The surface this nanobody covers is built around a short β-strand, flanked by loops and parts of helices, where hydrophobic side chains lie among acidic and other polar ones. It belongs to a bacterial DUF448 domain-containing protein. All structures and binding effects described here are computed, and none is measured.

The target, possibly one domain of the full protein: MPNRSSKAGHIPQRTCVVCRKKSDKRKLMRFVLLDFEIVFDLNCDIKKRGYYVCDDNNCLQKLEKRVKKILRGRS

The starting nanobody: QVQLVESGGGSVQAGGSLRLSCAASGQTSSIIAFGWFRQAPGKEREGVAALMTRGGLTYYADSVKGRFTVSLDNAKNTVYLQMNSLKPEDTALYYCAAGKIFGLNFYSEDNYDYWGQGTQVTVSA

Structure prediction before any mutation:
């Protein structure tokens, strides 16, 4: 599937893994999971599944615990 | 390419304060994290503090928590380390580092792509 197809003026939406709100992708911080560790990759340099979290202390303070729950639930 | 220049080091008596500065220049738009490291004579370099450029996330080594504060001036591309209640064991060469990614293991040097040449901090008893 082509990764570059999009309509002119379209702003991708993503969901924060903590608060579950949808926002403009550019208002969220992208991270990947490497060996079960959170690694922020705002420039999208790492070619792995991206996860997103609000640029907000309330969400960021809860992020590590939330990710650990997700990883445990997948086993 | 990014250049980092530290300043603000010096000598101070125990209990005093210093503020270190680290000015970043070059292709700084790709930088998402800054870290402060230090190396005392005869010891390995260790992580002291780190900051993401977005989200207000800051991290500190246990030995400095409550005494040191890292902050960022985005307009000047300058990160600061405010060091209060200094102790002789804080004596070290302090390095600024910058990374294009940020892992939560902030003390790992592998997360940082660019390094300054260091500024000396000396704390006398």
């Amino acid at each position: 599937m082509p990764n570059r197809s999009s309509k002119a003026g379209h702003i991708p939406q993503r969901t924060c893994v903590v608060c579950r709100k949808k926002s403009d992708k550019r208002k969220l911080m992208r991270f990947v999971l490497l060996d079960f560790e959170i690694v922020f990759d705002l420039n999208c340099d790492i070619k792995k599944r991206g996860y997103y979290v609000c640029d907000d202390n309330n969400c960021l303070q809860k992020l590590e615990k939330r990710v650990k729950k997700i990883l445990r639930g997948r086993s | 390419q990014v250049q980092l220049v530290e300043s603000g080091g010096g000598s101070v008596q125990a209990g005093g304060s210093l503020r270190l500065s680290c000015a970043a220049s070059g292709q700084t738009s790709s930088i998402i994290a800054f870290g402060w490291f230090r190396q005392a004579p005869g010891k390995e370099r260790e992580g002291v503090a780190a900051l993401m450029t977005r989200g207000g996330l800051t991290y500190y080594a246990d030995s400095v928590k409550g005494r040191f504060t890292v902050s960022l001036d985005n307009a000047k591309n300058t990160v600061y380390l405010q060091m209060n209640s200094l102790k002789p064991e804080d004596t070290a060469l302090y390095y600024c580092a910058a990374g294009k990614i940020f892992g939560l293991n902030f003390y790992s040097e592998d997360n940082y792509d660019y390094w300054g040449q260091g500024t000396q901090v000396t704390v006398s008893a």

Residues are numbered sequentially along each chain, with no antibody scheme. At the start, all three of the binder's recognition loops reach the target: CDR1 meets its Phe40, Leu42 and Asn43, CDR2 its Met29, Phe40, Asp55 and Leu60, and CDR3 its Glu64 and the strand from Ile38 to Phe40.

## Variant 1: Ala33Ser + Ile101His

As far as predicted binding goes, Ala33Ser + Ile101His is beneficial. In CDR3, Ile101 rests against the target's Val39, whereas histidine hydrogen-bonds to Asp41 and Asp45 and lies against Asp41 and Ile46. Position 33 in CDR1 makes no lasting contact either way. A polar ring plausibly suits this acidic target loop, though the two substitutions cannot be credited separately. Both are carried forward.

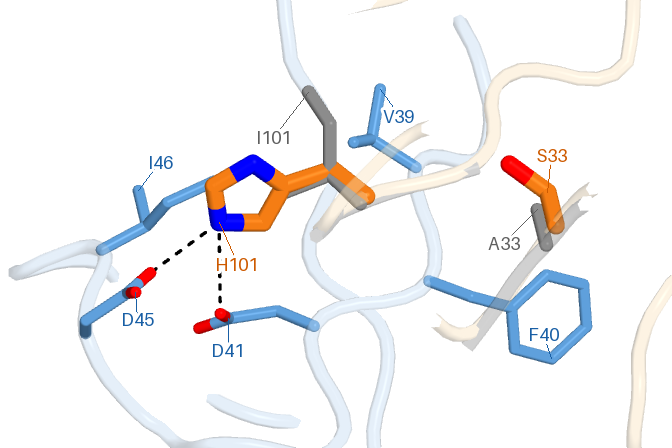
Ala33Ser + Ile101His, with old side chains in gray, new ones in orange, and target residues including Val39, Asp41, Asp45 and Ile46 in blue. Dashes in these pictures mark polar contacts in a single prediction; a bond that most other predictions lack is treated as absent in the text.

## Variant 2: Leu104Ile

Modelled affinity after Leu104Ile stands below that of the best design so far. This CDR3 leucine nestles against the target's Ile38, Phe40 and Glu64. Isoleucine makes a backbone hydrogen bond with Ile38 but packs against Glu37 and Glu64. Branching closer to the backbone seems to cost it the hydrophobic partners, and leucine stays.

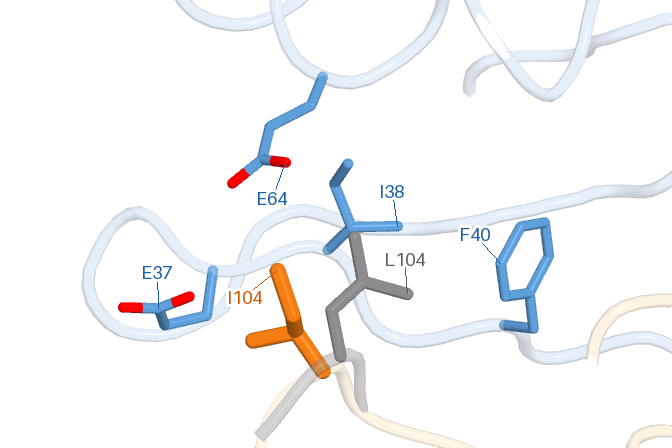
Leu104Ile beside the target's Glu37, Ile38, Phe40 and Glu64.

## Variant 3: Gly103Asp + Asn105Glu

For Gly103Asp + Asn105Glu, computed binding is far weaker than that of the best design so far. The original CDR3 residues only graze the target, Gly103 at Ile38 and Val39, and Asn105 at Glu37. The variant cannot be placed reliably on the target. Two new negative charges near Glu37 may be repelled, or the loop may need glycine's flexibility.

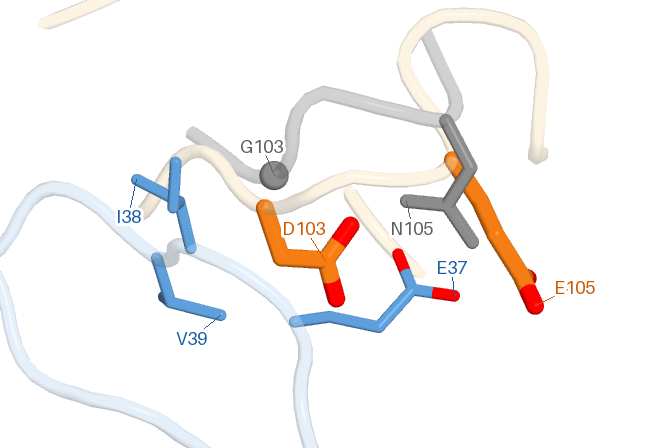
Gly103Asp + Asn105Glu laid onto the earlier design's pose, with the target's Glu37, Ile38 and Val39.

## Variant 4: Ile32Met + Phe102Ile

Given Ile32Met + Phe102Ile, the variant is expected to fall far short of the best design so far. Ile32 in CDR1 touches the target's Phe40 and Leu42, while Phe102 in CDR3 lies against Phe40 and pairs with its backbone. No trustworthy bound arrangement emerges afterward. Both substitutions alter the surroundings of Phe40, so either could be responsible.

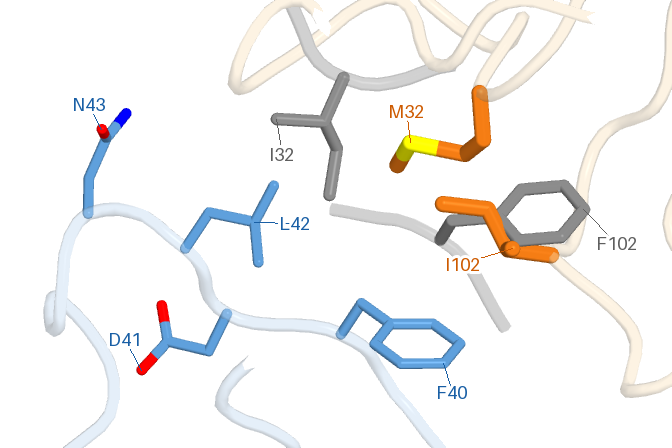
Ile32Met + Phe102Ile with the target's Phe40, Asp41, Leu42 and Asn43.

## Variant 5: Ile32Gly + His101Tyr

Predicted binding strength for Ile32Gly + His101Tyr is much lower than for the best design so far, and the binder's placement becomes uncertain. Glycine removes the side chain that covers the target's Phe40 and Leu42. Tyrosine is longer than histidine and may not reproduce its hydrogen bonds to the target's Asp41 and Asp45. Their shares of the loss are unknown.

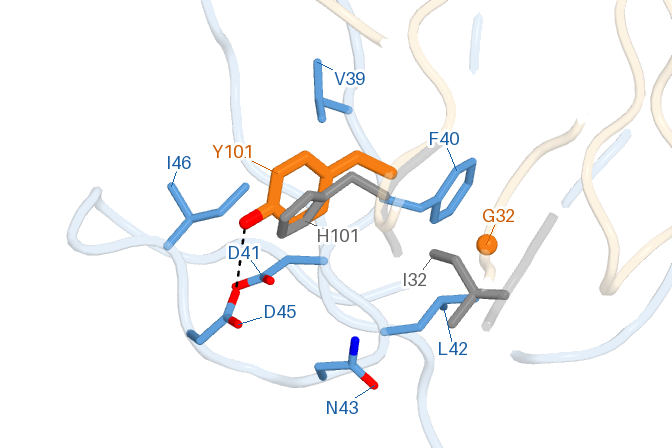
Ile32Gly + His101Tyr with target residues including Phe40, Asp41, Leu42 and Asp45.

## Variant 6: Ile32Asp

Where Ile32Asp is made, the binder's computed affinity drops sharply, and no convincing complex forms in the model. This time position 32 changes alone. Aspartate brings a charge to the spot facing the target's Phe40 and Leu42, and the cost of stripping water from it there is a likely explanation.

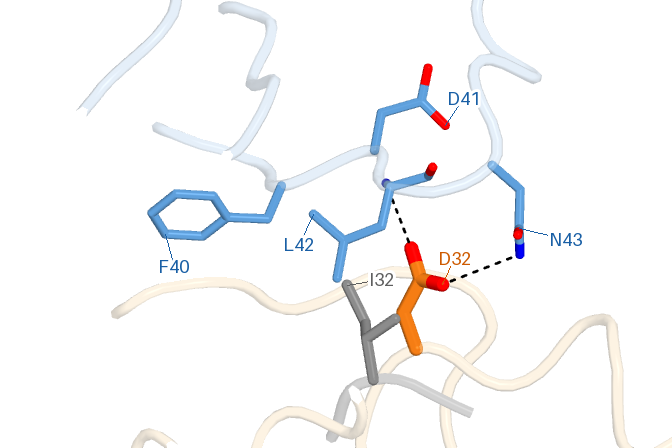
Ile32Asp near the target's Phe40, Asp41, Leu42 and Asn43.

## Variant 7: Gly103Leu

In terms of modelled binding, Gly103Leu is detrimental. Glycine just brushes the target's Ile38 and Val39, and leucine makes fuller contact with Val39. That added contact does not explain the loss. Perhaps this stretch of CDR3 prefers a backbone shape that glycine adopts more easily, which would also fit the earlier variant carrying aspartate here.

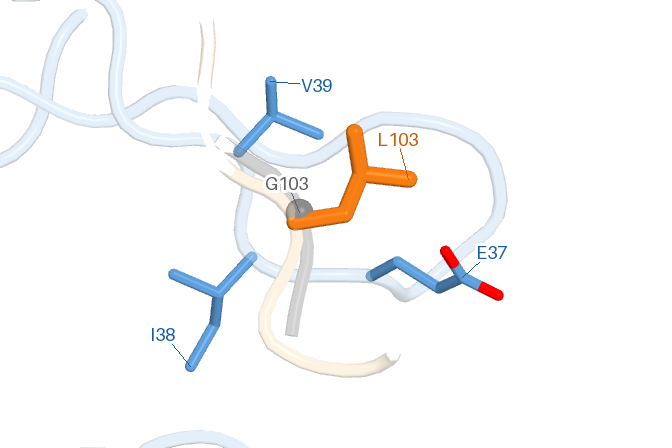
Gly103Leu alongside the target's Glu37, Ile38 and Val39.

## Variant 8: Gly55Arg + Lys100Arg

After Gly55Arg + Lys100Arg, predicted affinity sits below that of the best design so far. The binder's Gly55, in CDR2, skims the target's Met29, Asp55 and Leu60. Arginine there leans on Asp55, forming a salt bridge and a hydrogen bond to its backbone. In CDR3, position 100 trades a faint contact with the target's Asn43 for a salt bridge to Asp45, and His101 picks up the target's Val39.

These gains leave the result unexplained. In general, though, a salt bridge need not repay the cost of immobilizing and dehydrating its partners.

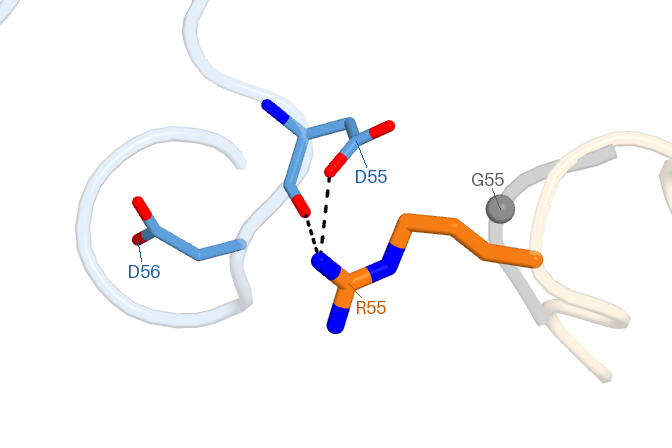
Gly55Arg, with the old binder laid onto the new pose, near the target's Asp55 and Asp56.

## Variant 9: Tyr112Trp

For Tyr112Trp, computed binding is stronger than that of the best design so far. Neither ring at this CDR3 position holds a steady contact with the target, although the binder's Met52 now reaches the target's Leu42. The effect may be indirect, through the way the loop is supported, but the contacts do not establish that. Trp112 is kept.

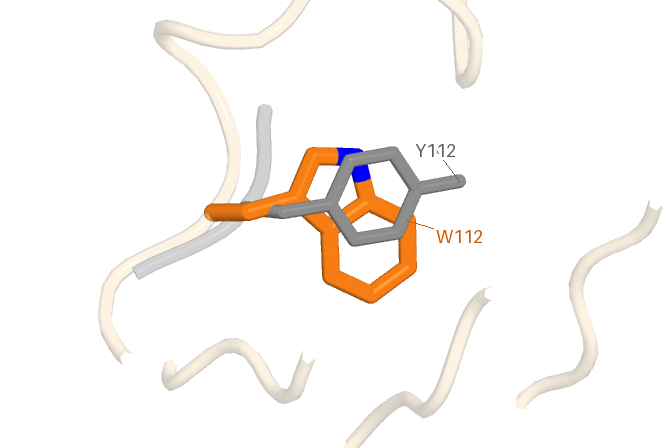
Tyr112Trp, with no target residue close enough to be drawn.

## Variant 10: Gly56Ser

With Gly56Ser, the variant is expected to surpass the best design so far in binding. This CDR2 glycine has no stable partner, whereas serine hydrogen-bonds to the target's Asn57 through both backbone and side chain. The new bonds appear to outweigh two lost contacts, from binder Met52 to target Leu42 and from binder Leu57 to target Phe40. Ser56 joins the design.

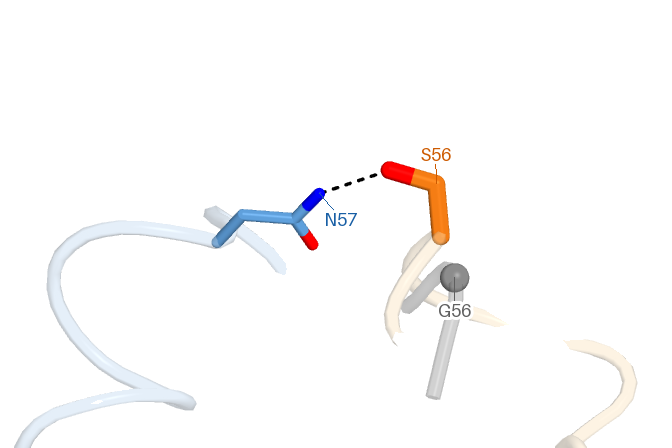
Gly56Ser next to the target's Asn57.

## Variant 11: Arg54Glu

Modelled binding strength for Arg54Glu is far lower than for the best design so far. By now, Arg54 in CDR2 forms a salt bridge with the target's Asp55, hydrogen-bonds to the backbone of Arg26 and Leu28, and lies across Met29 and Leu42. Glutamate only grazes those last two, probably because it cannot donate the hydrogen bonds and is repelled by Asp55. The binder's Met52 regains Leu42, but Ser56 loses its backbone bond to the target's Asn57.

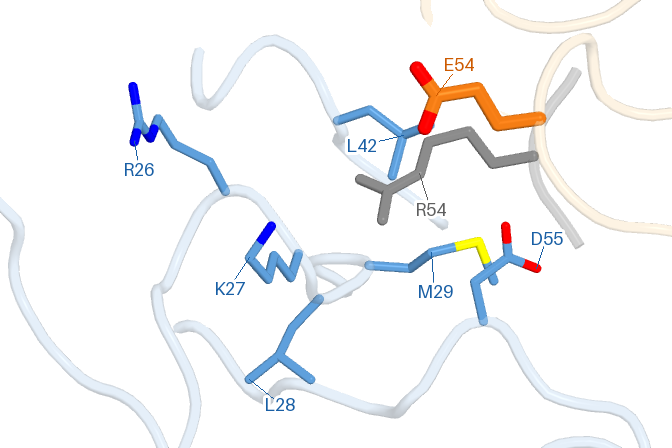
Arg54Glu among target residues including Arg26, Leu28, Met29, Leu42 and Asp55.

## Variant 12: Ser56Thr

Where Ser56Thr is made, predicted affinity is roughly preserved. Threonine also carries a hydroxyl and keeps the side-chain hydrogen bond to the target's Asn57, though the backbone bond disappears. That second bond therefore seems dispensable. With no clear gain, serine stays.

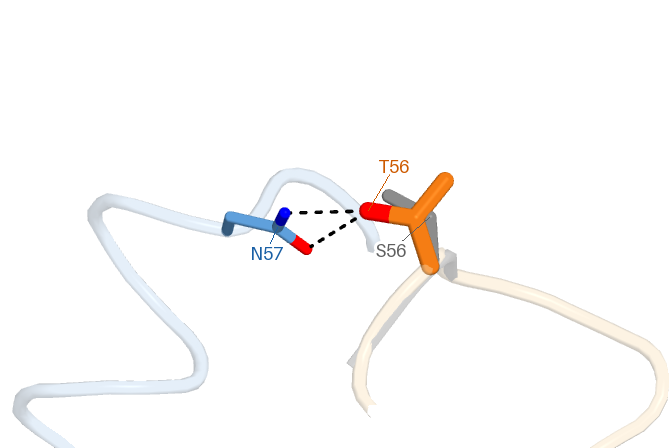
Ser56Thr beside the target's Asn57.

## Variant 13: Ser30Thr + Ser56Pro

As far as computed binding goes, Ser30Thr + Ser56Pro is about neutral. Position 30 in CDR1 bonds to the target's Asn43 through its backbone with either side chain. Proline gives up the hydrogen bonds at position 56 and instead rests against the target's Asp56, Asn57 and Leu60, so packing may compensate for polar contact. Neither substitution is adopted.

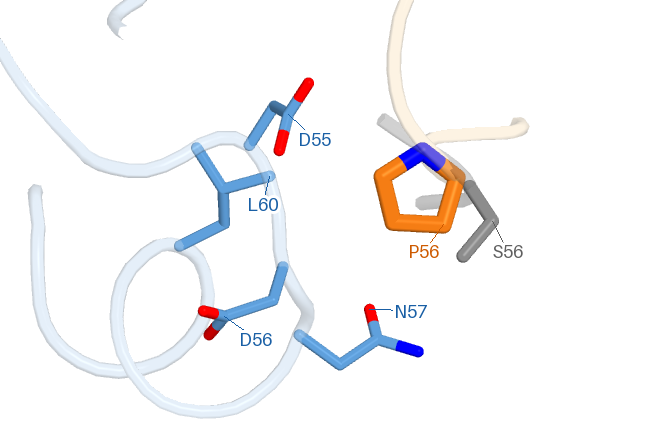
Ser56Pro with the target's Asp55, Asp56, Asn57 and Leu60.

## Variant 14: Phe102Trp

Expected affinity after Phe102Trp stands far below that of the best design so far. Phenylalanine engages the target's Phe40 through both packing and a backbone hydrogen bond, while the tryptophan variant finds no dependable position on the target. Being aromatic is apparently not enough, and the larger ring may not fit.

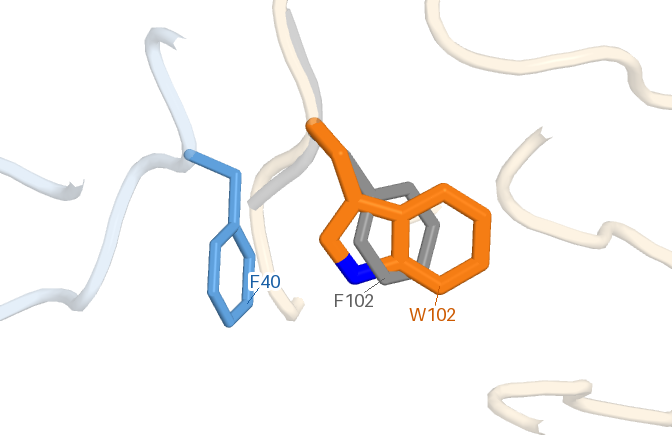
Phe102Trp with the target's Phe40.

## Variant 15: Leu104Gly

The Leu104Gly variant is predicted to bind more weakly than the best design so far. Leucine's packing, now against the target's Ile38 and Glu64, gives way to a backbone hydrogen bond with Ile38. Elsewhere, binder Leu57 regains target Phe40, and binder Ser56 loses its backbone bond to target Asn57. As with isoleucine, bonding to the strand does not seem to make up for leucine's fit.

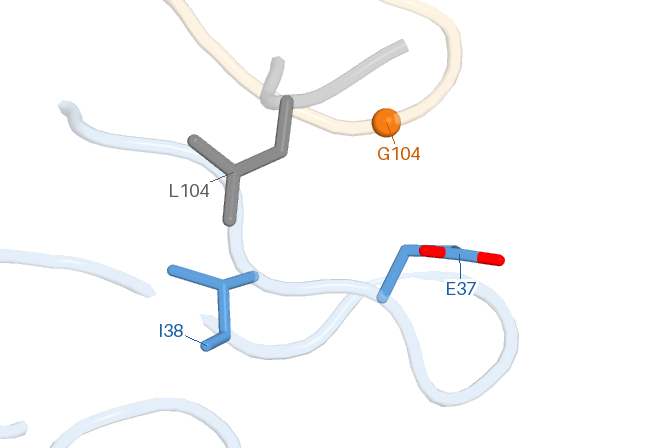
Leu104Gly, with the old binder laid onto the new pose, beside the target's Glu37 and Ile38.

## Variant 16: Arg54Tyr

Given Arg54Tyr, binding is expected to fall well short of the best design so far. Tyrosine keeps contact with the target's Leu42 but loses Met29, the Asp55 salt bridge and the bonds to the Arg26 and Leu28 backbone. A large loss without charge reversal suggests that arginine's own interactions matter.

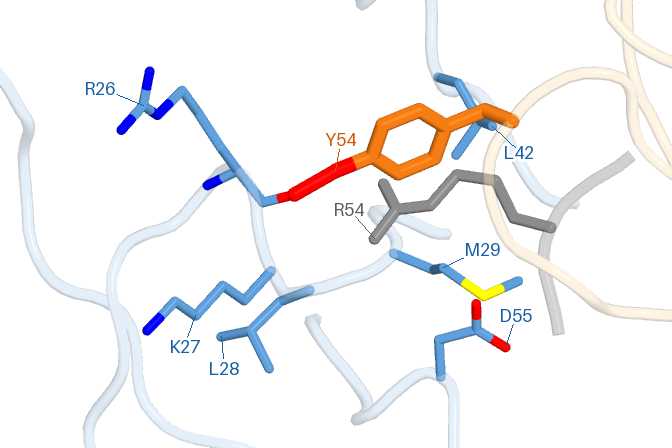
Arg54Tyr with target residues including Arg26, Leu28, Leu42 and Asp55.

## Variant 17: Ile32Asn + Arg54Trp

Computed binding strength for Ile32Asn + Arg54Trp is much lower than for the best design so far. Asparagine retains the target's Leu42 but lets go of Phe40. Tryptophan covers the target's Met29 and Leu42 without any of arginine's polar bonds.

The surrounding interface shifts too: the binder's Met52 and Leu57 gain packing and Leu104 a backbone hydrogen bond, while Ser30 and Ser56 lose their backbone bonds. Either substitution could drive the decline.

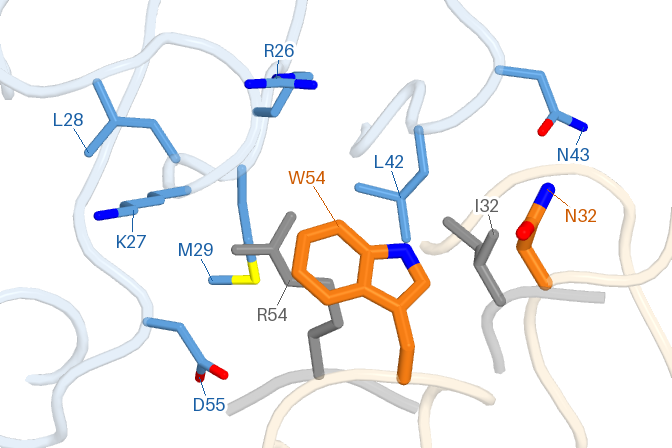
Ile32Asn + Arg54Trp with target residues including Met29, Leu42, Asn43 and Asp55.

## Variant 18: Phe102Ile

With Phe102Ile alone, modelled affinity falls steeply. Isoleucine still touches the target's Phe40 and pairs with its backbone, so the contacts offer no explanation. Together with the tryptophan result, this suggests a need for phenylalanine's particular size and flat shape. This substitution could also account for the loss in variant 4, leaving the effect of Ile32Met unknown.

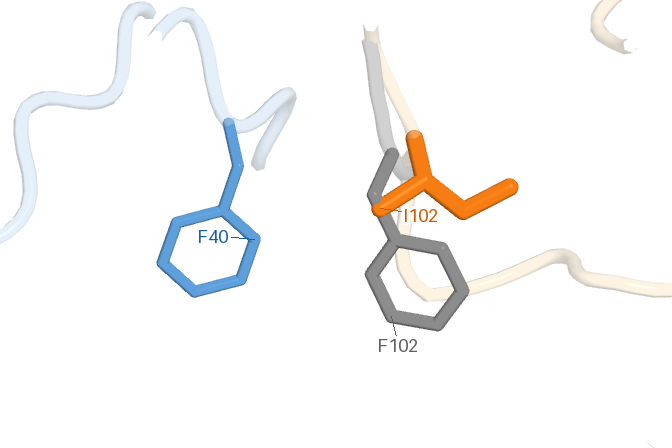
Phe102Ile beside the target's Phe40.

## Variant 19: Arg54Gln

For predicted binding, Arg54Gln is detrimental. Glutamine keeps the bond to the target's Arg26 backbone and the contact with Leu42, but loses Leu28, Met29 and Asp55. The binder's Ser56 also loses its backbone bond to the target's Asn57. Preserving part of arginine's hydrogen bonding may be why glutamine costs less than glutamate or tyrosine.

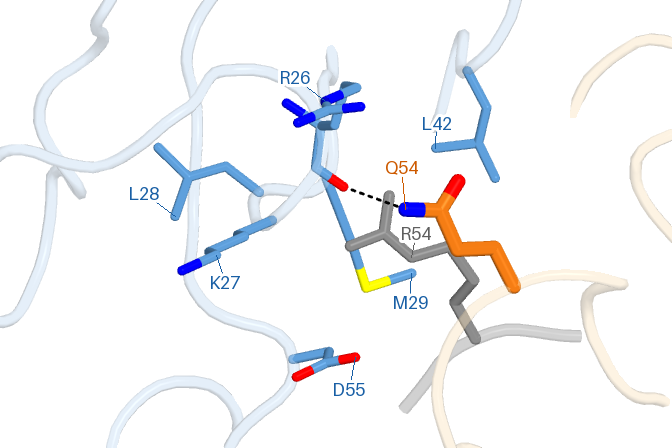
Arg54Gln among target residues including Arg26, Leu28, Met29, Leu42 and Asp55.

## The resulting design

The best design overall carries Ala33Ser + Gly56Ser + Ile101His + Tyr112Trp. It is predicted to bind far better than the starting nanobody, with moderate confidence in the modelled interface.

Its sequence: QVQLVESGGGSVQAGGSLRLSCAASGQTSSIISFGWFRQAPGKEREGVAALMTRGSLTYYADSVKGRFTVSLDNAKNTVYLQMNSLKPEDTALYYCAAGKHFGLNFYSEDNWDYWGQGTQVTVSA

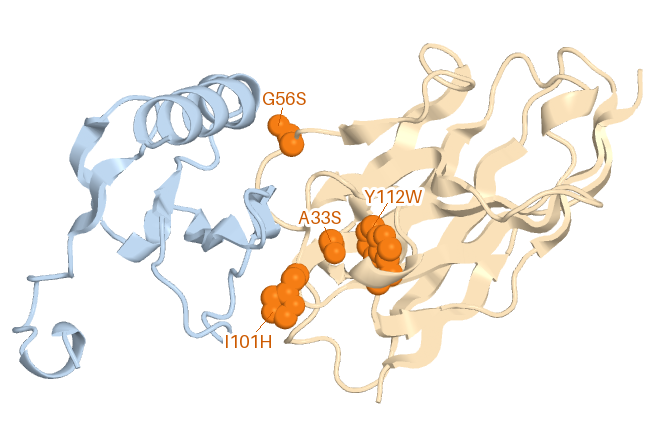
The whole final complex, with the target in pale blue, the binder in pale orange and the side chains that differ from the start as orange spheres.

## What this target wants

The predictions favor a closely fitted hydrophobic center around the target's Ile38, Phe40 and Leu42. On the binder, that means a nonpolar isoleucine at 32, phenylalanine at 102 and leucine at 104, with glycine at 103. Beside this center they favor arginine at 54, the only residue tried there that reaches both the target's Asp55 and the backbone of its Arg26 and Leu28.

Around these anchors, histidine at binder position 101 offers hydrogen bonds to the target's Asp41 and Asp45, though its benefit is seen only together with Ser33. Position 56 is more forgiving: serine or threonine can bond to the target's Asn57, and proline appears tolerated. Tryptophan at 112 is favored without steady contact.

The predictions argue against an acidic residue at binder position 32, a pair of them at 103 and 105, replacing Arg54, or reshaping the side chains at 102 and 104, even conservatively. They also give no reward to the extra arginines at 55 and 100, despite the salt bridges that pair forms.